# Editing a minibinder against a Haematospirillum flagellar protein

A lone tyrosine is the only aromatic residue in this site, a largely helical surface of alanines and branched hydrophobic side chains with a few charges nearby. It belongs to the target, a flagellar basal-body/hook protein C-terminal domain-containing protein from Haematospirillum.

Target sequence: MSDISSIAASGMKAASIKAAVEATNIANIRSGAAMPEPGKSYDGYVAQEAVFTSQPGSGVVAGVRPVTPAFVATPGAGGVAQAAPNVDLASSILSLKTAETAYKASASLLDSEREQDRTLLDTVA

Starting binder, 63 residues: SLEEGFESVARVAKPFLETQPSKDLKDGKKEVEVETPDSKGKESSTIFIFDKDDNLISVEKKN

Computed backbone of the complex, before any changes:
Amino acid sequence: MSDISSIAASGMKAASIKAAVEATNIANIRSGAAMPEPGKSYDGYVAQEAVFTSQPGSGVVAGVRPVTPAFVATPGAGGVAQAAPNVDLASSILSLKTAETAYKASASLLDSEREQDRTLLDTVA
Amino acid sequence: SLEEGFESVARVAKPFLETQPSKDLKDGKKEVEVETPDSKGKESSTIFIFDKDDNLISVEKKN
């Protein structure tokens, strides 16, 4: 029995998480808040980033952690500074394209493995 | 501008999100759910909602 399908599935999941995280960052790029007062927390959207860990024999696992710093100061209405999420649009778009490529590569590998398994199942049925 | 970012998500991410399982909603809308852990490692999901014209109208984290 091959572990290739298990590794391909983990790659698809990791790419999915990276894409979803970056898409969420882009969708929330304007979801900021008032500048926090000293000692107060930022109440806007905190951008997230995917963190990949190799698992020996099991492929990759994706975690999520907050981007630091959580916000940047931007000009607001009447010249009052506002806190905007720390999202770089160009970097996030590139990460989405990279995640799509990785997802499709893993999906192609999984499809090839399933065709081999389907042949074996037909022999038994 | 920042509005361009939301449109870019729909344009760039749409082919990827269409490879994910999706659910048809009323009024021609579609929902795509992607399992994502939160920052504490707890299992969660990110929900993308598209309208009937394939415009992205919502991205939310489901707890």
């Amino acid at each position: 029995m091959s572990d290739i399908s298990s590794i391909a599935a983990s790659g698809m999941k990791a790419a999915s998480i990276k894409a979803a995280v970056e898409a969420t960052n882009i969708a929330n790029i304007r979801s900021g808040a008032a500048m926090p007062e000293p000692g107060k927390s930022y109440d806007g959207y905190v951008a997230q980033e995917a963190v990949f860990t190799s698992q020996p024999g099991s492929g990759v696992v994706a975690g999520v952690r907050p981007v630091t710093p959580a916000f940047v100061a931007t000009p607001g209405a009447g010249g009052v500074a506002q806190a905007a999420p720390n999202v770089d649009l160009a970097s996030s778009i590139l990460s989405l394209k990279t995640a799509e490529t990785a997802y499709k590569a893993s999906a192609s590998l999984l499809d090839s493995e399933r065709e081999q398994d389907r042949t074996l199942l037909d022999t038994v049925a | 501008s920042l509005e361009e970012g939301f449109e870019s998500v729909a344009r760039v991410a749409k082919p990827f999100l269409e490879t994910q399982p999706s659910k048809d909603l009323k009024d021609g809308k579609k929902e795509v759910e992607v399992e994502t852990p939160d920052s504490k490692g707890k299992e969660s999901s990110t929900i993308f909602i598209f309208d009937k014209d394939d415009n992205l109208i919502s991205v939310e984290k489901k707890n």

Nothing was measured in a lab: the structures and the verdicts on them were all computed. Each round edited the best design so far, the parent sequence.

At the start, the binder's helix laid F6 on target A27, V9 on A23, and F16 on S16 and the tyrosine, Y103. Binder loop residues T36 and P37 covered target I17, with P37 also reaching V64. From the binder's strands, T46 and F48 met target A20, and V59 met T24.

## Round 1: E3->Q + S8->D + F48->M

When E3->Q + S8->D + F48->M was introduced, the predicted verdict for binding was impairment. Binder E3 had made no lasting contact, S8 had grazed target I93, and F48 had rested on A20. The variant found no reliable pose, so the lost ring and the new charge near a hydrophobic residue both remained suspects.

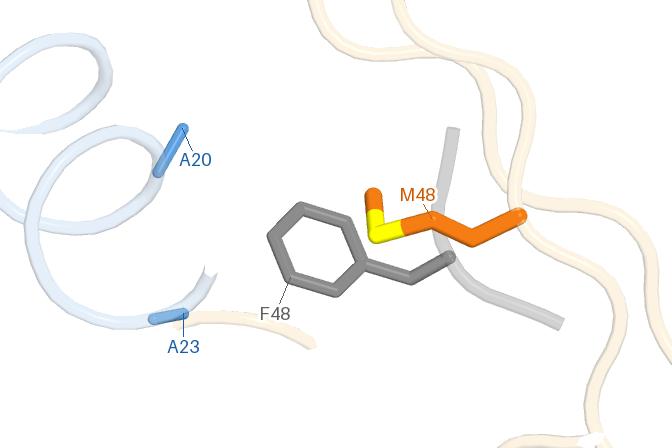
F48->M near target A20 and A23, overlaid on the parent's pose, with the old side chain gray, the new one orange and target residues blue. In every panel, a dashed line is a polar contact in that particular model; the discussion ignores those that don't recur across predictions.

## Round 2: P37->D

P37->D weakened predicted binding. The proline had sat against target I17 and V64, a nonpolar patch likely to be a poor home for a carboxylate. With aspartate there, the binder could not be placed with confidence.

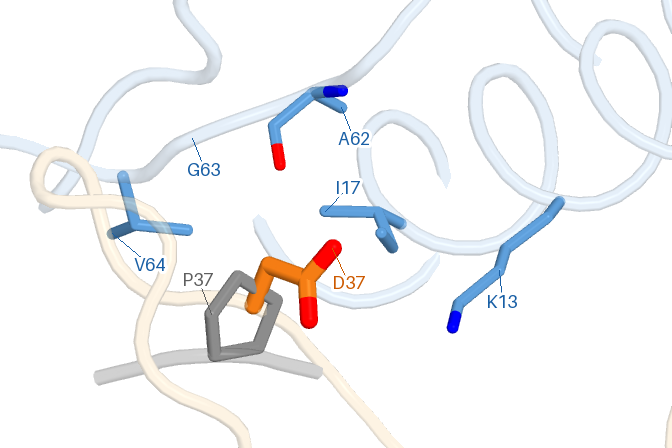
P37->D overlaid on the parent's pose, near target K13, I17 and V64.

## Round 3: P37->A

Relative to the parent sequence, P37->A made the modelled interaction weaker. Again no dependable pose emerged, so charge alone could not explain the previous round. The starting design probably relied on proline's packing against target I17 and V64, or on its stiffening of the loop.

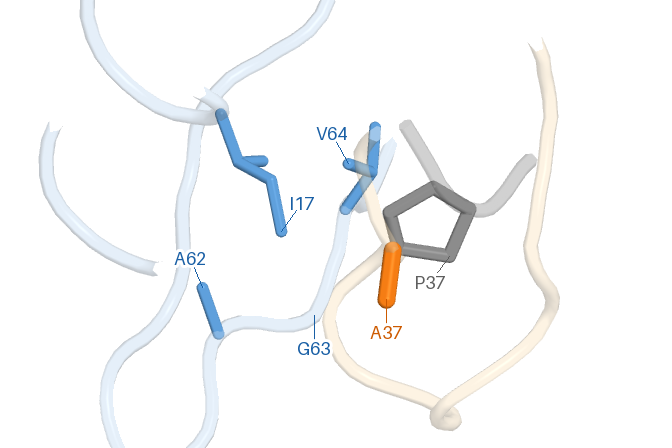
P37->A overlaid on the parent's pose, beside target I17, G63 and V64.

## Round 4: L2->D + Q20->V

With L2->D + Q20->V in place, predicted binding fell. Neither binder residue had held a steady contact, and the variant's placement was uncertain, so the contacts offered no explanation.

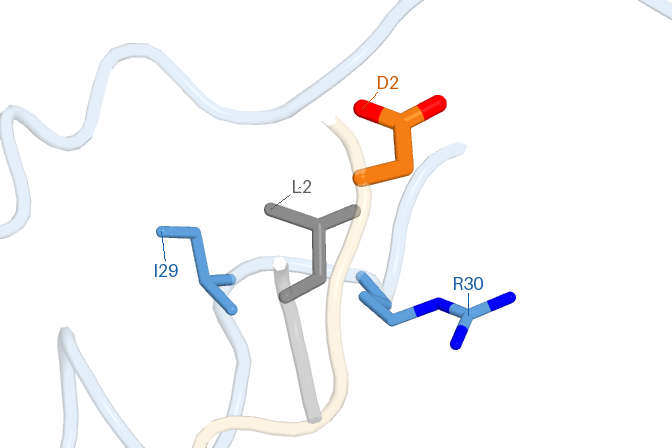
L2->D overlaid on the parent's pose, near target I29 and R30.

## Round 5: F6->Y + Q20->F + F48->Y

When the binder took on F6->Y + Q20->F + F48->Y, the result was essentially no change in predicted binding. The previously unengaged position 20 now packed on target S16, A19 and Y103. Binder Y48 kept the packing on A20, extended it to T24, and hydrogen-bonded to T24 and the A20 backbone. But the pose shifted, and binder residues 6, 9 and 16 lost their original partners. Gains and losses apparently cancelled, and the starting design stayed the parent.

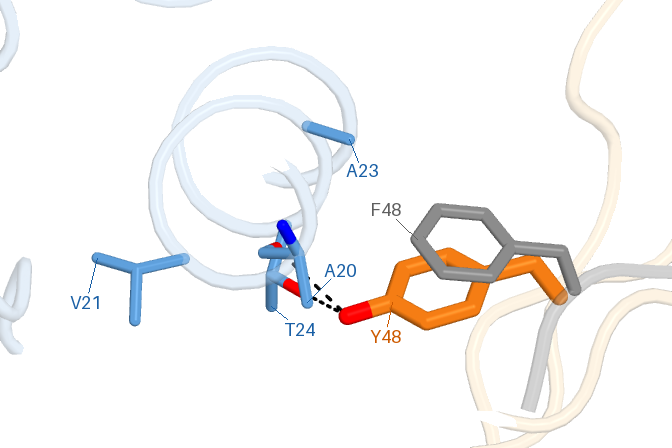
F48->Y beside target A20, V21, A23 and T24.

## Round 6: E35->R

Once E35->R was introduced, the computed verdict was impaired binding. The glutamate had only brushed target K13 and I17, yet the variant had no convincing pose. Placing a positive charge near that lysine may have been the cost.

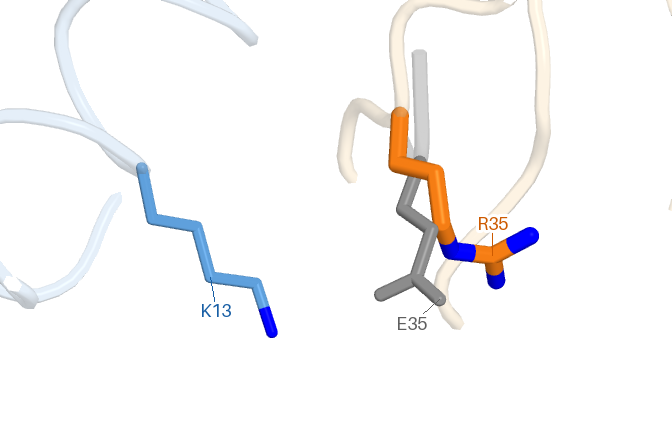
E35->R overlaid on the parent's pose, near target K13.

## Round 7: V34->I + S39->A + T46->I

V34->I + S39->A + T46->I greatly improved predicted binding. Binder V34 had made no steady contact, whereas I34 reached target S16, I17 and A20. I46 kept the threonine's contact with A20 and added V21. Position 39, formerly just skimming the target, now formed a backbone-to-backbone hydrogen bond with V64, as did binder P37. Elsewhere, binder V12 gained target L96, and T19 hydrogen-bonded to Y103.

Alanine leaves room on a helix face, and the isoleucines plausibly filled that room around target A20. No edit could be credited alone, and all three were carried forward.

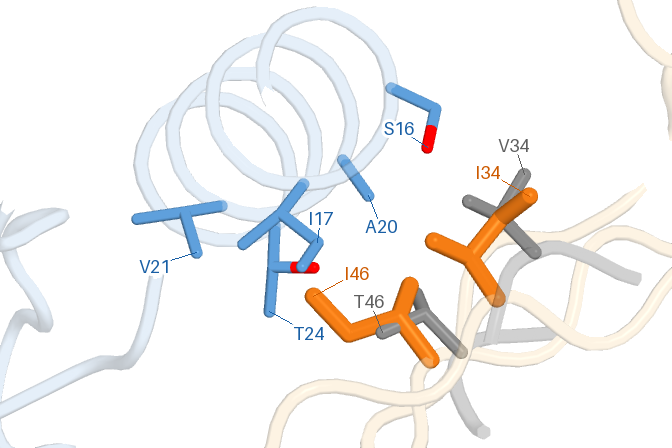
T46->I and V34->I against target S16, I17, A20, V21 and T24.

## Round 8: G5->A + I46->T

Compared with the new parent, G5->A + I46->T made the predicted interaction much weaker. Position 5 stayed marginal to the interface, while threonine at 46 kept target A20 but lost V21. The backbone bonds to target V64 vanished, along with a salt bridge from binder R11 to target E100. This suggested that I46 helped seat the binder, though the accompanying alanine prevented a clean test.

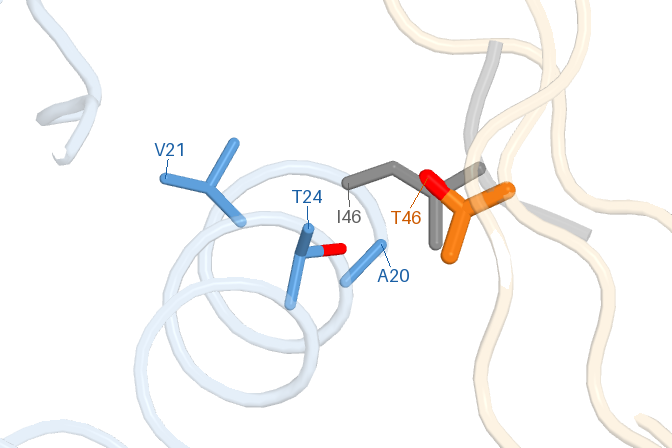
I46->T beside target A20, V21 and T24.

## Round 9: V9->I + I49->T

With V9->I + I49->T in place, predicted binding rose. Binder V9 had touched target A23, I26 and L96; isoleucine kept A23 and I26, while binder S8 took over L96 from V9 and V12. Position 49 made no steady contact in either form. A snugger fit of the helix was a reasonable guess, although the edits were not separated. Both were kept.

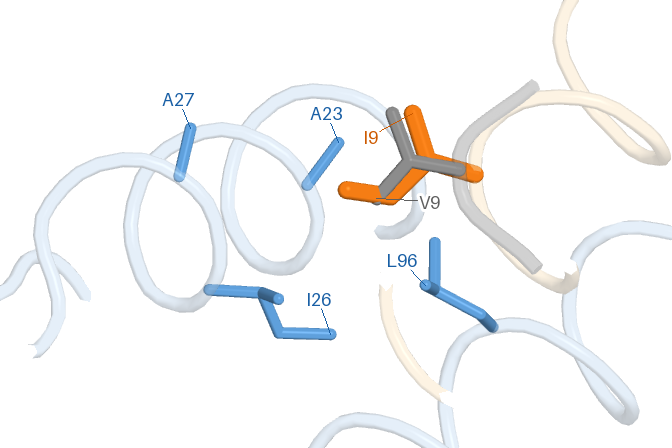
V9->I among target A23, I26, A27 and L96.

## Round 10: S1->A

When the binder took on S1->A, the result was a large loss of predicted binding. Both serine and alanine merely grazed target L89 and I93, so direct contacts did not explain it. Farther along, binder S8 lost target L96 and P15 lost K104. Serine can cap the start of a helix, but that role here was conjecture.

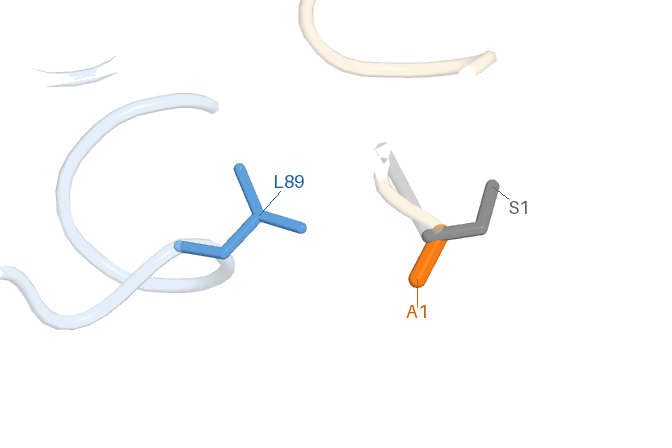
S1->A near target L89.

## Round 11: P15->I

On introducing P15->I, the predicted verdict for binding was improvement. Proline had packed on target Y103 and K104; isoleucine retained both and added E100. Binder E4 also gained packing on target I93 and K97, and a salt bridge to that lysine. Isoleucine offers more hydrophobic reach and restores the backbone NH that proline lacks, perhaps allowing a more regular helix. This variant became the parent sequence.

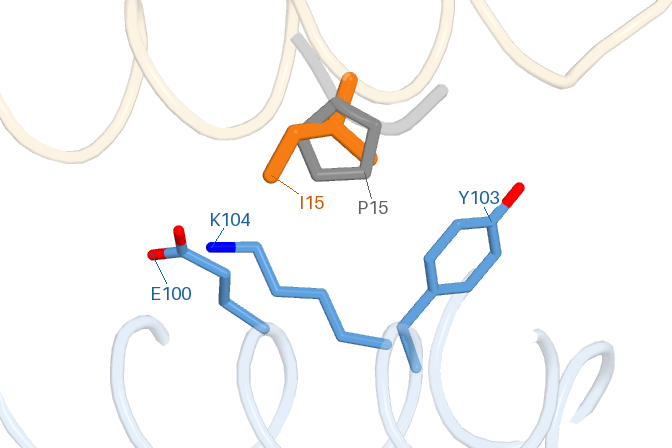
P15->I against target E100, Y103 and K104.

## Round 12: S1->Y + Q20->Y + I46->L

S1->Y + Q20->Y + I46->L sharply weakened predicted binding. In the parent, binder Q20 hydrogen-bonded to target Y103, I46 covered A20 and V21, and S1 lay at the margin. No trustworthy pose remained. Since replacing S1 alone had been costly, leucine could not be singled out.

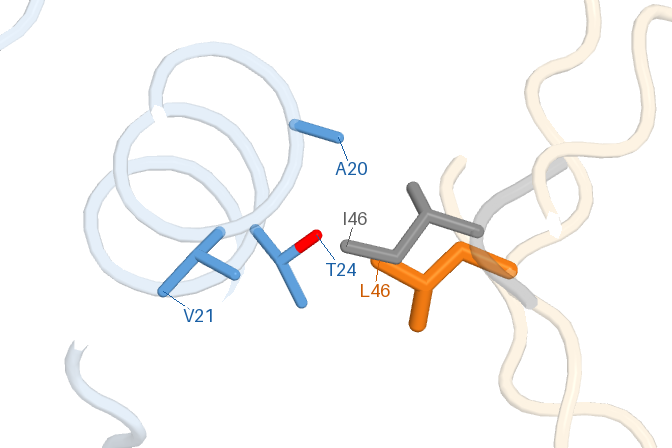
I46->L near target A20, V21 and T24.

## Round 13: R11->W + T36->Y + I46->W

Relative to the parent sequence, R11->W + T36->Y + I46->W made the modelled interaction far weaker. Binder R11 had salt-bridged to target E100, despite lying near the like-charged K97. T36 had packed on target I17 and V64, and I46 on A20 and V21. The aromatic variant could not be docked reliably, possibly through crowding and loss of the charge pair.

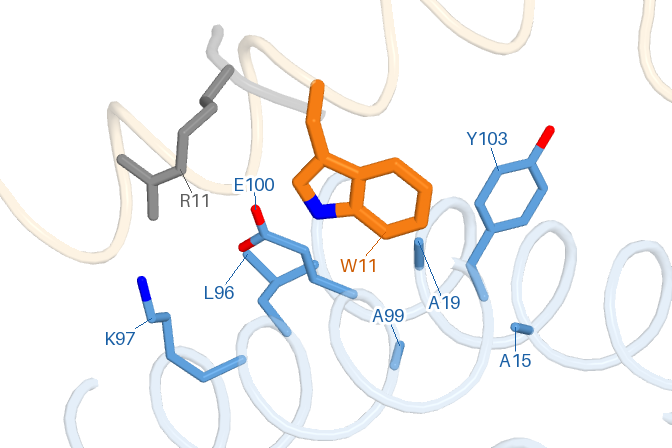
R11->W near target L96, K97, E100 and Y103.

## Round 14: L2->Y + F16->N + I34->T

With L2->Y + F16->N + I34->T in place, predicted binding fell steeply. Binder L2 had lain against target R30 and L89, F16 against S16 and Y103, and I34 against S16, I17 and A20. The pose became uncertain, plausibly because smaller polar residues at 16 and 34 stripped away central hydrophobic packing.

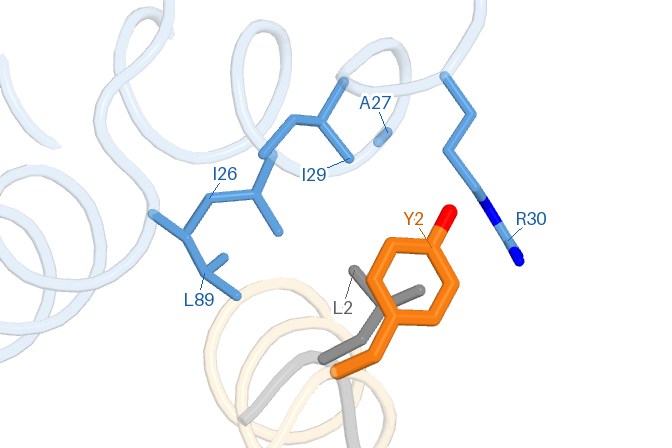
L2->Y overlaid on the parent's pose, near target I26, R30 and L89.

## Round 15: F16->M

When the binder took on F16->M, the result was a loss of predicted binding. Methionine kept target S16 and Y103 and even added A19 and A20, but binder T19 lost its packing on Y103, and I9 slipped off A27. A rigid ring probably supported this region better than a flexible chain, despite touching fewer residues.

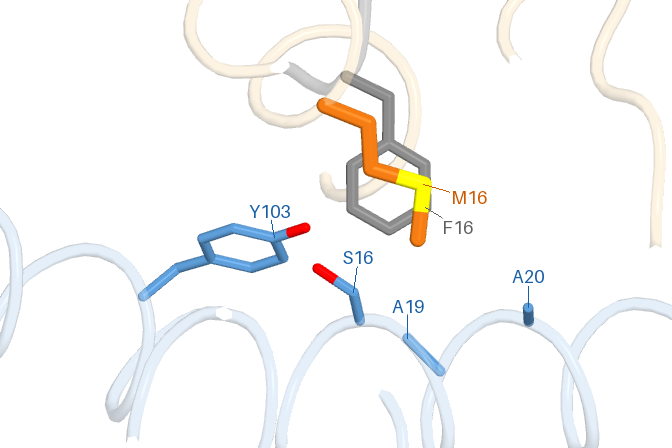
F16->M among target S16, A19, A20 and Y103.

## Round 16: S1->W + P37->T

After S1->W + P37->T was introduced, the computed verdict for binding was severe impairment. Tryptophan packed on target L89 and A90, where serine had made only glancing contact, and threonine preserved the backbone bond to V64. The contacts did not account for the drop, though every replacement of binder S1 had accompanied a large predicted loss.

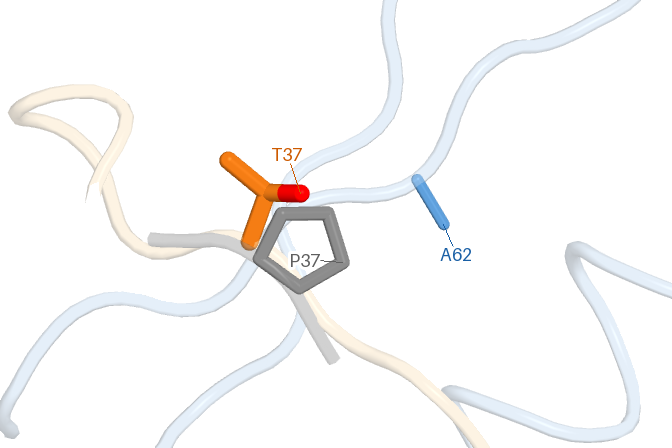
P37->T near target A62.

## Round 17: I9->M + I15->V + A39->V

I9->M + I15->V + A39->V had no appreciable effect on predicted binding. Binder M9 matched isoleucine's contacts with target A23, I26 and A27. V15 gave up target E100, while V39 kept the V64 backbone bond and added packing on V51, G63 and R65. These changes may have offset one another, and the parent stood.

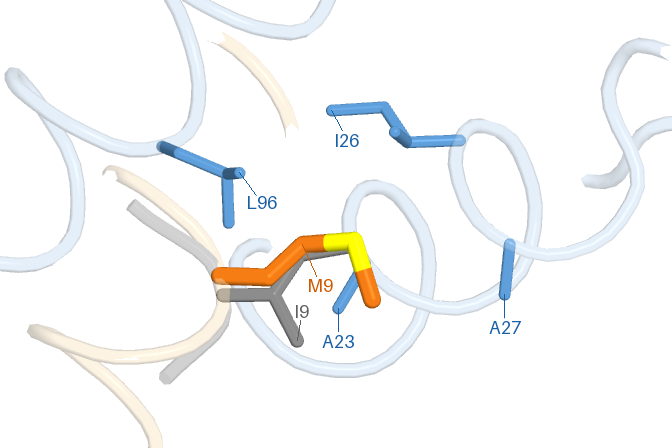
I9->M among target A23, I26, A27 and L96.

## Round 18: P37->S + A39->I

Against the parent sequence, P37->S + A39->I made the predicted interaction neither stronger nor weaker. Both positions kept their backbone bonds to target V64, and isoleucine added packing on R65. Proline thus seemed less necessary than in the starting design, perhaps because the main chain now anchored the loop, or because I39 compensated. The edits were not adopted.

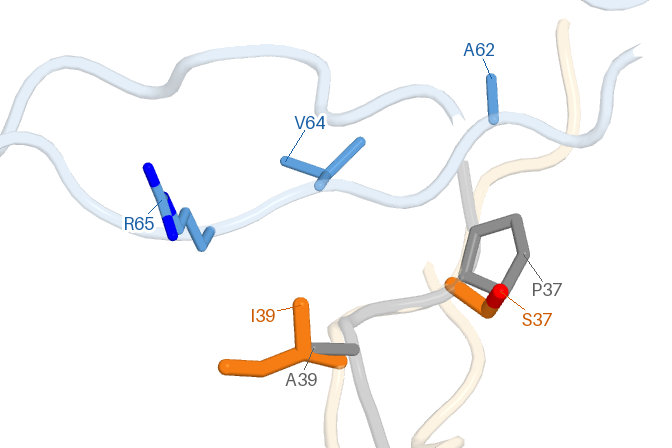
A39->I and P37->S near target A62, V64 and R65.

## The resulting design

The best design came from round 11 and carried V9->I + P15->I + V34->I + S39->A + T46->I + I49->T. Its interface was modelled with confidence, and its predicted binding far exceeded the start's.

Final sequence: SLEEGFESIARVAKIFLETQPSKDLKDGKKEVEIETPDAKGKESSIIFTFDKDDNLISVEKKN

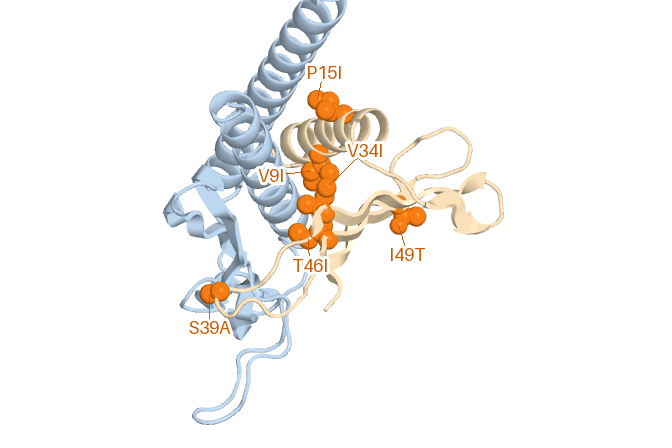
The final complex, with the target pale blue, the binder pale orange and side chains that differ from the start as orange spheres.

## What this target wants

The predictions favored medium-sized hydrophobic side chains along the target's alanine-rich helix: isoleucine at binder positions 34 and 46 around target I17, A20 and V21, and isoleucine or perhaps methionine at 9 against A23, I26 and A27. At target Y103 they favored binder I15 and the ring of F16, with T19 and Q20 supplying hydrogen bonds. The best model also paired binder E4 with target K97 and R11 with E100, and bonded the backbone at 37 and 39 to target V64, where some side-chain variation was tolerated.

They argued against replacing binder S1 or F16 and, in the starting design, against reversing the charge of E35 or swapping P37 for alanine or aspartate. Polar residues at 34 or 46 and bulky aromatics at 11, 36 and 46 also looked unfavorable, though only in combined edits. Extra contacts alone did not ensure better predicted binding.